A phenylalanine in a helix near the end of the target's chain, with a serine on one side and a leucine on the other, is the landmark of this binding site. The target is a GAF domain-containing protein from Verrucomicrobiota, possibly just one domain of it, and the binder is an 84-residue minibinder with three helices. Every structure and outcome here is computed, with effects derived by comparing predicted interfaces, and nothing is measured.

Target: MAAKKQMERTRALLAKVRQVSTQDYFQALCLDTSGDLDVDQTSVWTFDANLQKVECQCGYDALTEKFSRHQVLRQQDCPRYFRAIVEENYVCAPDVADHLATREFLESYFKPNGIVSLLDFIMHEDAVPFGIICCENRRGIRQWSDADRNYLRSIATLTSFLFLPAARV

Starting binder: GRAEVARMAREAKRALEELLASKREVVRADPNDKRAAWLVDRSERGIEMVDGISRALANGEDVDLAANRGLFELIHEWVPNGNQ

Folding the sequences together gives this model.
């Protein structure tokens, strides 16, 4: 891909952060990440107060170009995933069937949704786990590059460090 | 253009370095201050990101000037608030 301007929608909304709804920001983030990384779907999930569940606040399916919301994943059904994402800040699973953190909910989540590959990164609000940005492929196993991981870390950092603190103003 | 964005990158890095130094001192005085430790980590990550953009600019690589100008403006506006 020729020199592509990265995170264009996300950065534009950050420049006017006080006028931006959280939903608009999450939609921009999902669109940018899906397009910039060329992944089948991107989603943003938020933790409840006790880190016992995450709820999808915005999902974008790049194959159908449709948004979705409200799927729930519970800690009790994927405890290794919850521990990994909170303690390590990310989960990188080229094949979700092979990773200890993802295979525990393979039958209940990944297979029914056709997901084979995953790269997720945590977001924090004032040092507290806030949510997760997820990149997922349905059309094949993907070896996530350093550039892919750095991209997701960067957009999670922008969200955690700049958007979330300013959005409460 | 490119020269202006490169200067803004240096200014953003300086702001992050000032925040980093400040919060490292807070963590040294109180290792249990989780917010200060988080700000240390985020400042370090931010510096890495700004350095990567600066290297791309210096190497003549194609860099999204408008997006990075906005990013560096936001860093300059919001990062000092982390000192509160």
């Amino acid at each position: 891909m020729a020199a592509k301007k990265q995170m264009e929608r996300t950065r534009a909304l950050l420049a006017k952060v006080r006028q931006v709804s959280t939903q608009d920001y999450f939609q921009a983030l999902c669109l940018d990440t899906s397009g910039d990384l060329d992944v089948d779907q991107t989603s943003v999930w938020t933790f409840d107060a006790n880190l016992q569940k995450v709820e999808c606040q915005c999902g974008y399916d790049a194959l159908t170009e449709k948004f979705s919301r409200h799927q729930v994943l519970r800690q009790q059904d994927c405890p290794r995933y919850f521990r990994a994402i909170v303690e390590e800040n990310y989960v990188c699973a080229p094949d979700v069937a092979d990773h200890l953190a993802t295979r525990e909910f393979l039958e209940s989540y990944f297979k029914p949704n056709g997901i084979v590959s995953l790269l997720d990164f945590i977001m924090h609000e004032d040092a507290v786990p806030f949510g997760i940005i997820c990149c997922e492929n349905r059309r094949g196993i993907r070896q996530w590059s350093d550039a892919d991981r750095n991209y997701l870390r960067s957009i999670a950092t922008l969200t955690s460090f700049l958007f979330l603190p300013a959005a409460r103003v | 253009g490119r020269a202006e964005v490169a200067r803004m990158a240096r200014e953003a890095k300086r702001a992050l370095e000032e925040l980093l130094a400040s919060k490292r001192e807070v963590v040294r005085a109180d290792p249990n201050d989780k917010r200060a430790a988080w700000l240390v980590d985020r400042s370090e990550r931010g510096i890495e990101m700004v350095d990567g953009i600066s290297r791309a600019l210096a190497n003549g690589e194609d860099v999204d000037l408008a997006a990075n100008r906005g990013l560096f403006e936001l860093i300059h506006e919001w990062v000092p608030n982390g000192n509160q």

That phenylalanine is the target's Phe161, and the binder's Leu19, Arg42 and Val79 initially rest against it. Each step edits the best design so far, beginning with this one, and edited residues always belong to the binder.

## Glu48 and Ala67

Glu48, in helix 2, has no lasting target contact, while Ala67, in helix 3, lies against the target's Arg11. Can we order Glu48→Gln/Ala67→Met without expecting to lose binding?

No, predicted binding drops. The variant has no reliable placement on the target, so we cannot read its contacts. Methionine may crowd a spot that suits alanine, but the lost charge could also matter.

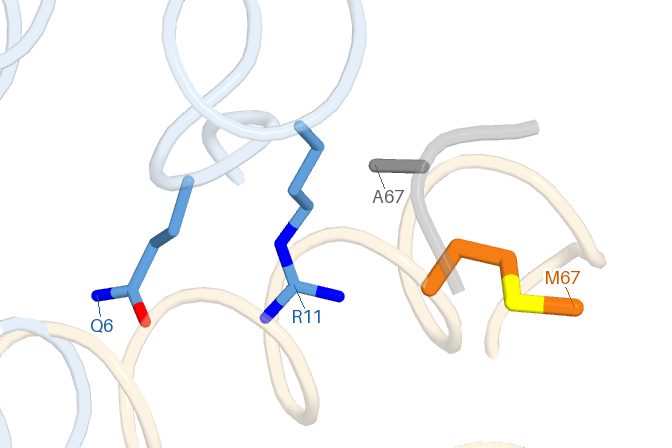
Ala67→Met overlaid on the earlier pose near the target's Gln6 and Arg11, with the old side chain gray, the new one orange and target residues blue. Here and below, any dashes link polar atoms that lie close in one sampled model; the description keeps to bonds found in a majority of the models.

## Arg35, Ser43 and Leu71

Arg35 forms a salt bridge with the target's Asp126. Ser43 grazes the target's Phe161, and Leu71 brushes its Leu158 and Leu162. Does Arg35→Gln/Ser43→Tyr/Leu71→Phe compromise recognition?

Yes, recognition is predicted to suffer, and the pose becomes uncertain. Glutamine cannot supply the bridge's positive charge, and the new rings need extra room; either could be responsible.

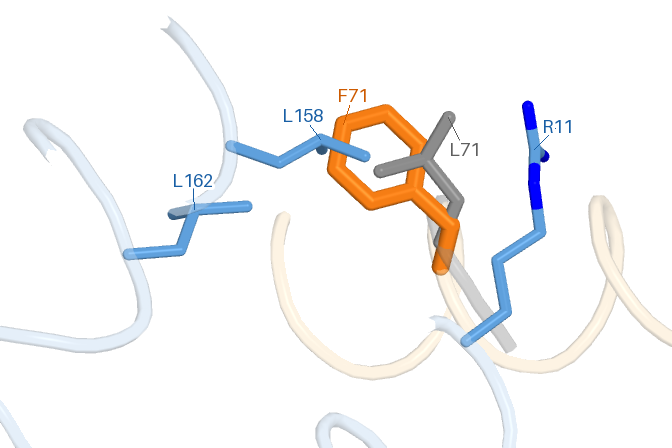
Leu71→Phe overlaid on the earlier pose, with the target's Arg11, Leu158 and Leu162.

## Asn68

Asn68, in helix 3, only skims the target's Arg11. Does Asn68→Ala strengthen binding?

No, modelled binding gets weaker, with no dependable pose. So faint a contact hardly explains this, though the polar amide may help near arginine.

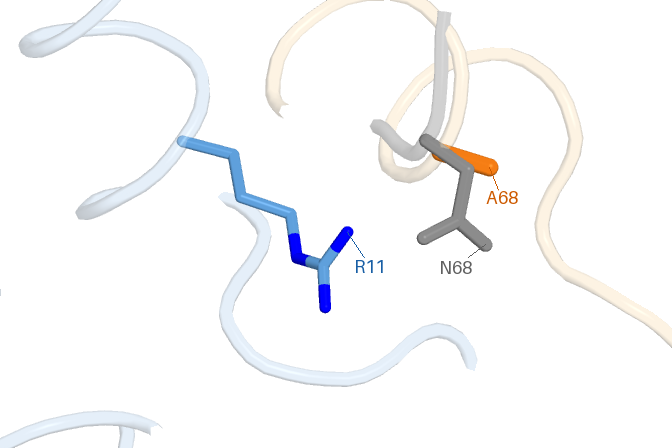
Asn68→Ala overlaid on the earlier pose, beside the target's Arg11.

## Arg35, Leu39 and Asp64

Arg35 pairs with the target's Asp126, Leu39 lightly meets its Phe161, and Asp64 sits in a loop without a regular partner. Which way does binding move with Arg35→His/Leu39→Phe/Asp64→Val?

Downward, in the prediction, and the binder's position is left in doubt. Histidine is shorter than arginine and mostly neutral, so losing the salt bridge is again a suspect, though untested alone.

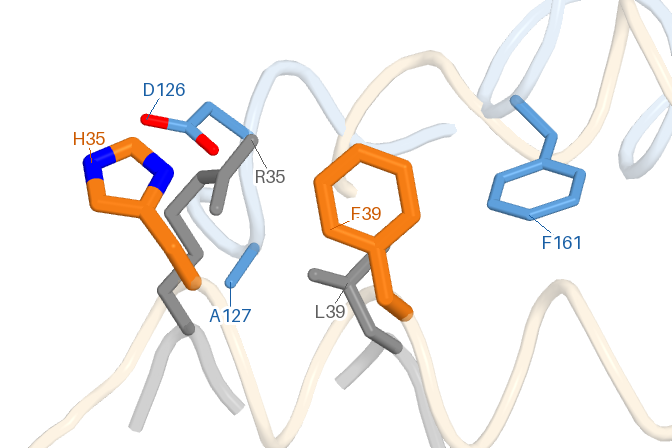
Arg35→His/Leu39→Phe overlaid on the earlier pose, with the target's Asp126, Ala127 and Phe161.

## Lys34, Arg42 and Leu71

Arg42 hydrogen-bonds to the target's Thr157 and leans on its Phe161. Leu71 is at the fringe of the target's leucines, and Lys34 makes no consistent contact. Is Lys34→Pro/Arg42→Tyr/Leu71→Gln a tighter or a looser binder?

Looser, as computed, with no trustworthy pose. Proline could disturb helix 2, tyrosine lacks arginine's flexibility, and glutamine brings polarity to a greasy patch. We cannot separate these effects.

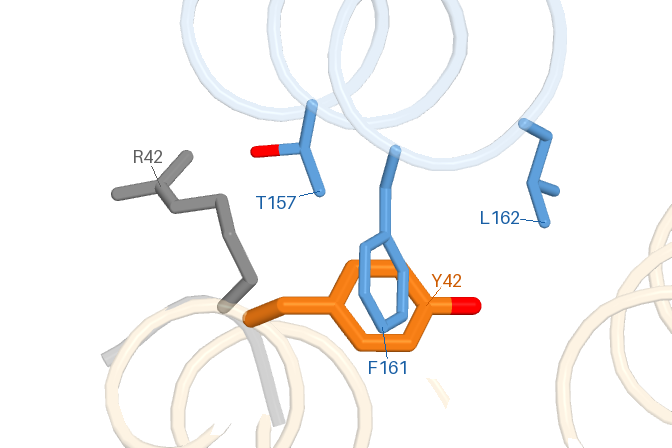
Arg42→Tyr overlaid on the earlier pose, with the target's Thr157, Phe161 and Leu162.

## Trp38

Trp38, in helix 2, spreads across the target's His124, Asp126 and Ala127. Can we order Trp38→Asn and expect binding to survive intact?

No, binding likely falls, and no convincing pose emerges. A small amide presumably cannot cover the surface that the broad indole ring does.

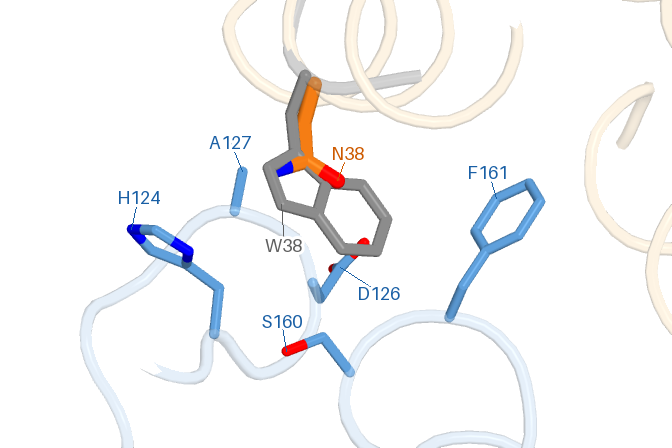
Trp38→Asn overlaid on the earlier pose, with the target's His124, Asp126 and Ala127.

## Trp78

Trp78, in helix 3, rests on the target's Ala166. Does Trp78→Met compromise recognition?

Yes, predicted recognition worsens, and the docking is unresolved. Methionine is also hydrophobic, which suggests that the ring's size or flatness matters here.

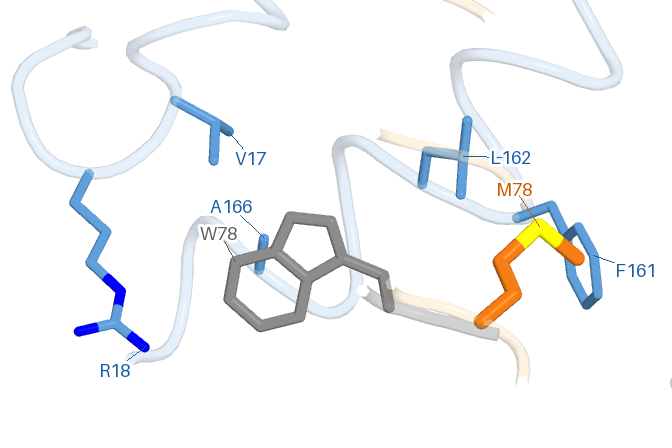
Trp78→Met overlaid on the earlier pose, with the target's Phe161, Leu162 and Ala166.

## Asp62, Asp64 and Leu74

The loop residues Asp62 and Asp64 have no stable partners on the target, whereas Leu74, in helix 3, nestles against its Leu14 and Leu162. Does Asp62→Glu/Asp64→Met/Leu74→Tyr strengthen binding?

No, computed binding weakens, and the arrangement is unclear. Tyrosine may be a poorer match for the target's leucines, but the loop edits could contribute.

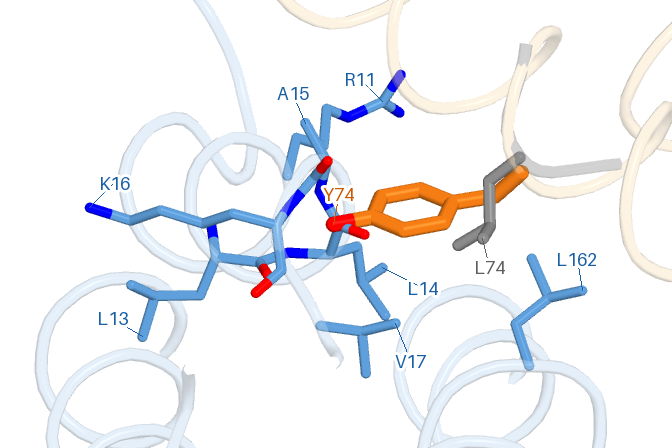
Leu74→Tyr overlaid on the earlier pose, with the target's Leu14, Val17 and Leu162.

## Ala21 and Asn68

Ala21, in helix 1, does not regularly reach the target, and Asn68 just brushes its Arg11. In which direction does Ala21→Glu/Asn68→Asp take binding?

Downward: predicted binding deteriorates, without a credible pose. An acid near arginine sounds attractive, but nothing shows a salt bridge forming, and the contacts leave the loss unexplained.

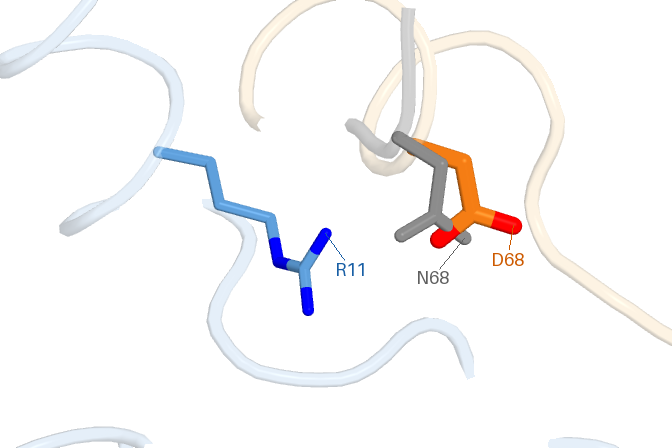
Asn68→Asp overlaid on the earlier pose, beside the target's Arg11.

## Leu74

Leu74 sits against the target's Leu14 and Leu162. Does Leu74→Ile, a swap between isomers, make a tighter or a looser binder?

A looser one, by prediction, with no secure placement. Isoleucine branches nearer the backbone and is somewhat less suited to helices, so shape probably matters beyond greasiness. The starting design is still the best so far.

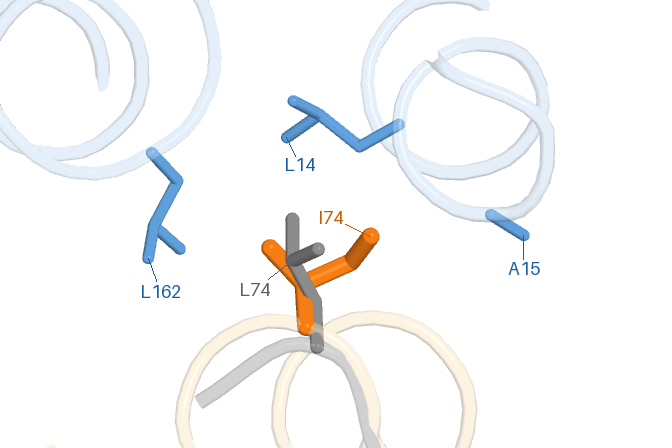
Leu74→Ile overlaid on the earlier pose, with the target's Leu14, Ala15 and Leu162.

## Arg45

Arg45, in helix 2, makes glancing contact with the target's Arg153 and Thr157. Can we order Arg45→His without expecting weaker binding?

Yes, binding is predicted to improve greatly, and we carry the edit forward. His45 lies against the target's Arg153 and Ser154 and hydrogen-bonds to its Ser154 and Thr157. A compact, mostly neutral ring plausibly suits these hydroxyls while removing a positive charge beside Arg153.

The pose shifts too. The binder's Asp41 gains a salt bridge with the target's Arg153, and Met49 reaches the target's Ser154. Less favorably, the binder's Arg42 nears that same arginine, and Leu74 leaves the target's Leu14.

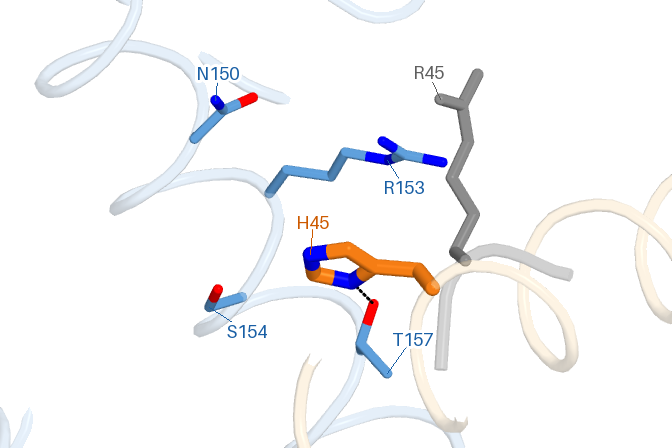
Arg45→His with the target's Arg153, Ser154 and Thr157.

## Leu39 and Asn81

Leu39 grazes the target's Phe161, while Asn81, late in helix 3, has no lasting contact. Does Leu39→Asn/Asn81→His compromise recognition?

No, predicted recognition improves, and both edits stay. Asn39 has no regular partner, but His81 settles on the target's Leu164. As the pose shifts, Trp78 also reaches that leucine, and Ile75 meets the target's Phe161, which the binder's Leu16, Trp38 and Arg42 release. Better coverage by helix 3 may explain the gain, though neither edit is tested alone.

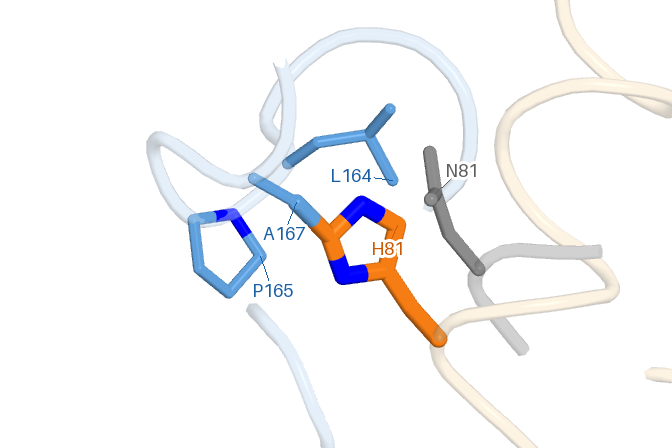
Asn81→His with the target's Leu164, Pro165 and Ala167.

## Trp38 and Ala67

Trp38 now hydrogen-bonds to the target's His124 and covers that residue along with Asp126, Ala127 and Ser160. Ala67 adjoins the target's Arg11. Does Trp38→His/Ala67→Ile strengthen binding?

No, modelled binding becomes far weaker, and the pose is no longer dependable. A smaller side chain at 38 and a larger one at 67 both echo earlier losses, and either may be at work.

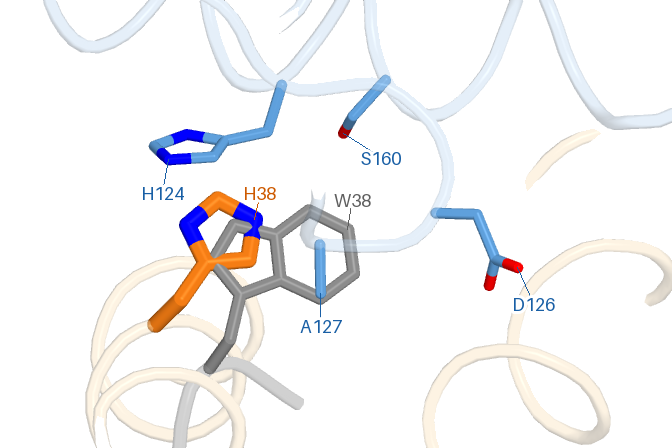
Trp38→His with the target's His124, Asp126, Ala127 and Ser160.

## Glu73

Glu73, in helix 3, only skims the target's Val17. Which way does Glu73→Arg send binding?

Sharply downward, according to the prediction. Arg73 finds no consistent partner, and that small change in contact cannot explain the size of the loss. Reversing a charge near the target's basic stretch, which includes Lys16 and Arg18, is a possible cause.

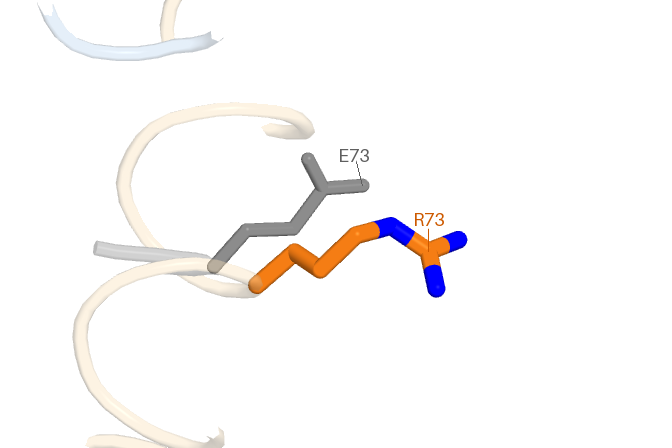
Glu73→Arg, with the old binder overlaid on the new pose and no target residue near enough to draw.

## Arg55, Leu74 and Glu77

Arg55, in helix 2, has no steady partner. Leu74 now touches the target's Val17 and Leu162, and Glu77 forms a salt bridge with its Arg18. Is Arg55→Gln/Leu74→Tyr/Glu77→Met tighter or looser than the best design so far?

Much looser, as modelled. Tyr74 keeps the leucine's partners, adds the target's Ala166 and hydrogen-bonds to the backbone of its Leu162, but neither Met77 nor Gln55 holds a contact. The pose moves: Ile75 trades the target's Phe161 for Leu162, Trp78 loses the target's Leu164, and the binder's Leu16 and Arg42 return to Phe161. The lost bridge and rearranged packing may outweigh whatever tyrosine adds.

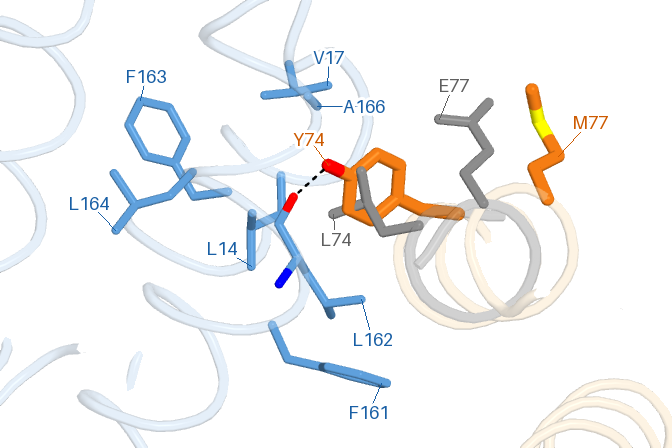
Leu74→Tyr/Glu77→Met with the target's Val17, Leu162 and Ala166.

## Ala58, Asp62 and Gly82

Asp62 now forms a salt bridge with the target's Lys4, while Ala58 and Gly82, in helices 2 and 3, make no regular contact. Can we order Ala58→Asp/Asp62→Glu/Gly82→Ala without expecting a loss?

Yes, binding is expected to improve, and all three edits are kept. Yet none of the new residues steadily touches the target, and the bridge is gone. Leu74 does gain the target's Arg18, but the contacts offer little explanation. Alanine might firm up helix 3, or the extra negative charge might suit this basic surface.

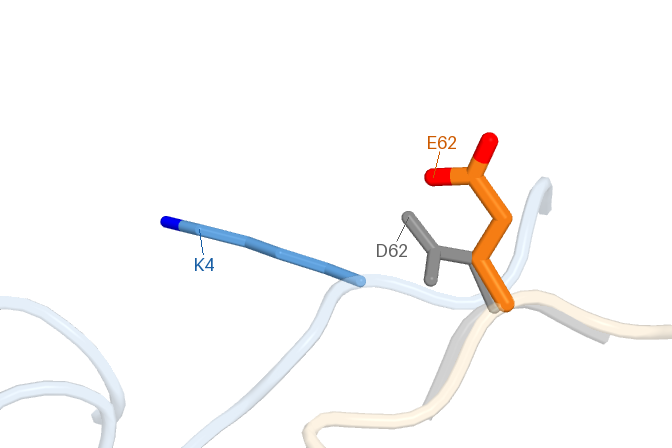
Asp62→Glu with the target's Lys4.

## Arg42, Trp78 and His81

Arg42 hydrogen-bonds to the target's Thr157 but lies near its like-charged Arg153. Trp78 covers the target's Phe161 and Leu164, and His81 its Leu164 and Pro165. Does Arg42→Gln/Trp78→Tyr/His81→Tyr compromise recognition?

No, predicted recognition is about the same, so the best design so far stands. Gln42 hydrogen-bonds to the target's Ser160, Tyr78 retains only its Phe161, and Tyr81 adds a hydrogen bond to its Asp126. The target's Arg153 swaps its salt bridge from the binder's Asp41 to Glu48, amid other small rearrangements. Gains and losses seem to cancel.

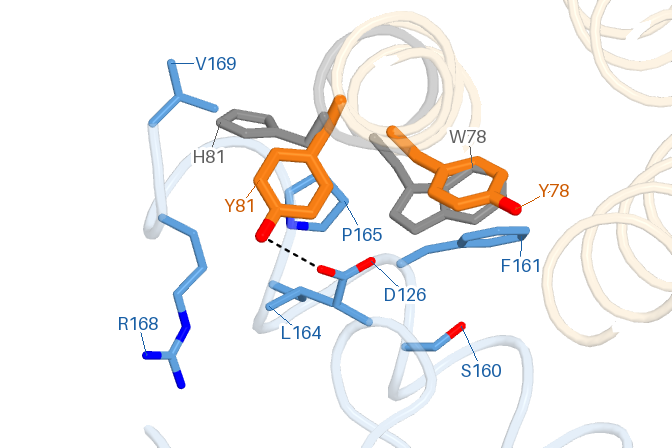
Trp78→Tyr/His81→Tyr with the target's Asp126, Phe161, Leu164 and Pro165.

## What the target asks of a binder

The best design overall carries Leu39→Asn/Arg45→His/Ala58→Asp/Asp62→Glu/Asn81→His/Gly82→Ala. It is predicted to bind far better than the start, with a confidently modelled interface.

Final binder: GRAEVARMAREAKRALEELLASKREVVRADPNDKRAAWNVDRSEHGIEMVDGISRALDNGEEVDLAANRGLFELIHEWVPHANQ

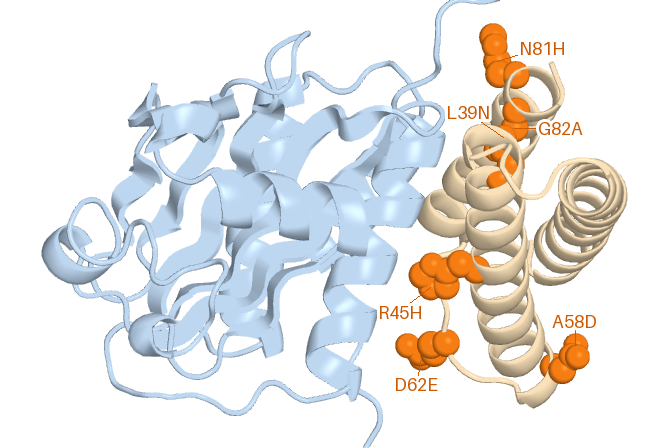
The final complex, with the target pale blue, the binder pale orange and side chains that differ from the start as orange spheres.

Along helix 2, the predictions favor a broad ring, Trp38, over the target's His124 loop, and a compact hydrogen-bonding ring, His45, against its Arg153, Ser154 and Thr157. His45 is the clearest gain from a lone edit. Arg35 and Asp41 supply opposite charges for the target's Asp126 and Arg153, and Met49 covers its Leu158.

Along helix 3, they favor aliphatic Leu71, Leu74 and Ile75 against the target's Leu14, Val17, Phe161 and Leu162, followed by rings at 78 and 81 over its Phe161, Leu164 and Pro165. Acids at 73 and 77 appear to suit the region around the target's Arg18.

Lone edits argue against asparagine at 38, alanine at 68, arginine at 73, isoleucine at 74 and methionine at 78. Enlarging Ala67 or removing the charge at 35 or 77 also looks unwise, although that evidence comes only from combined edits.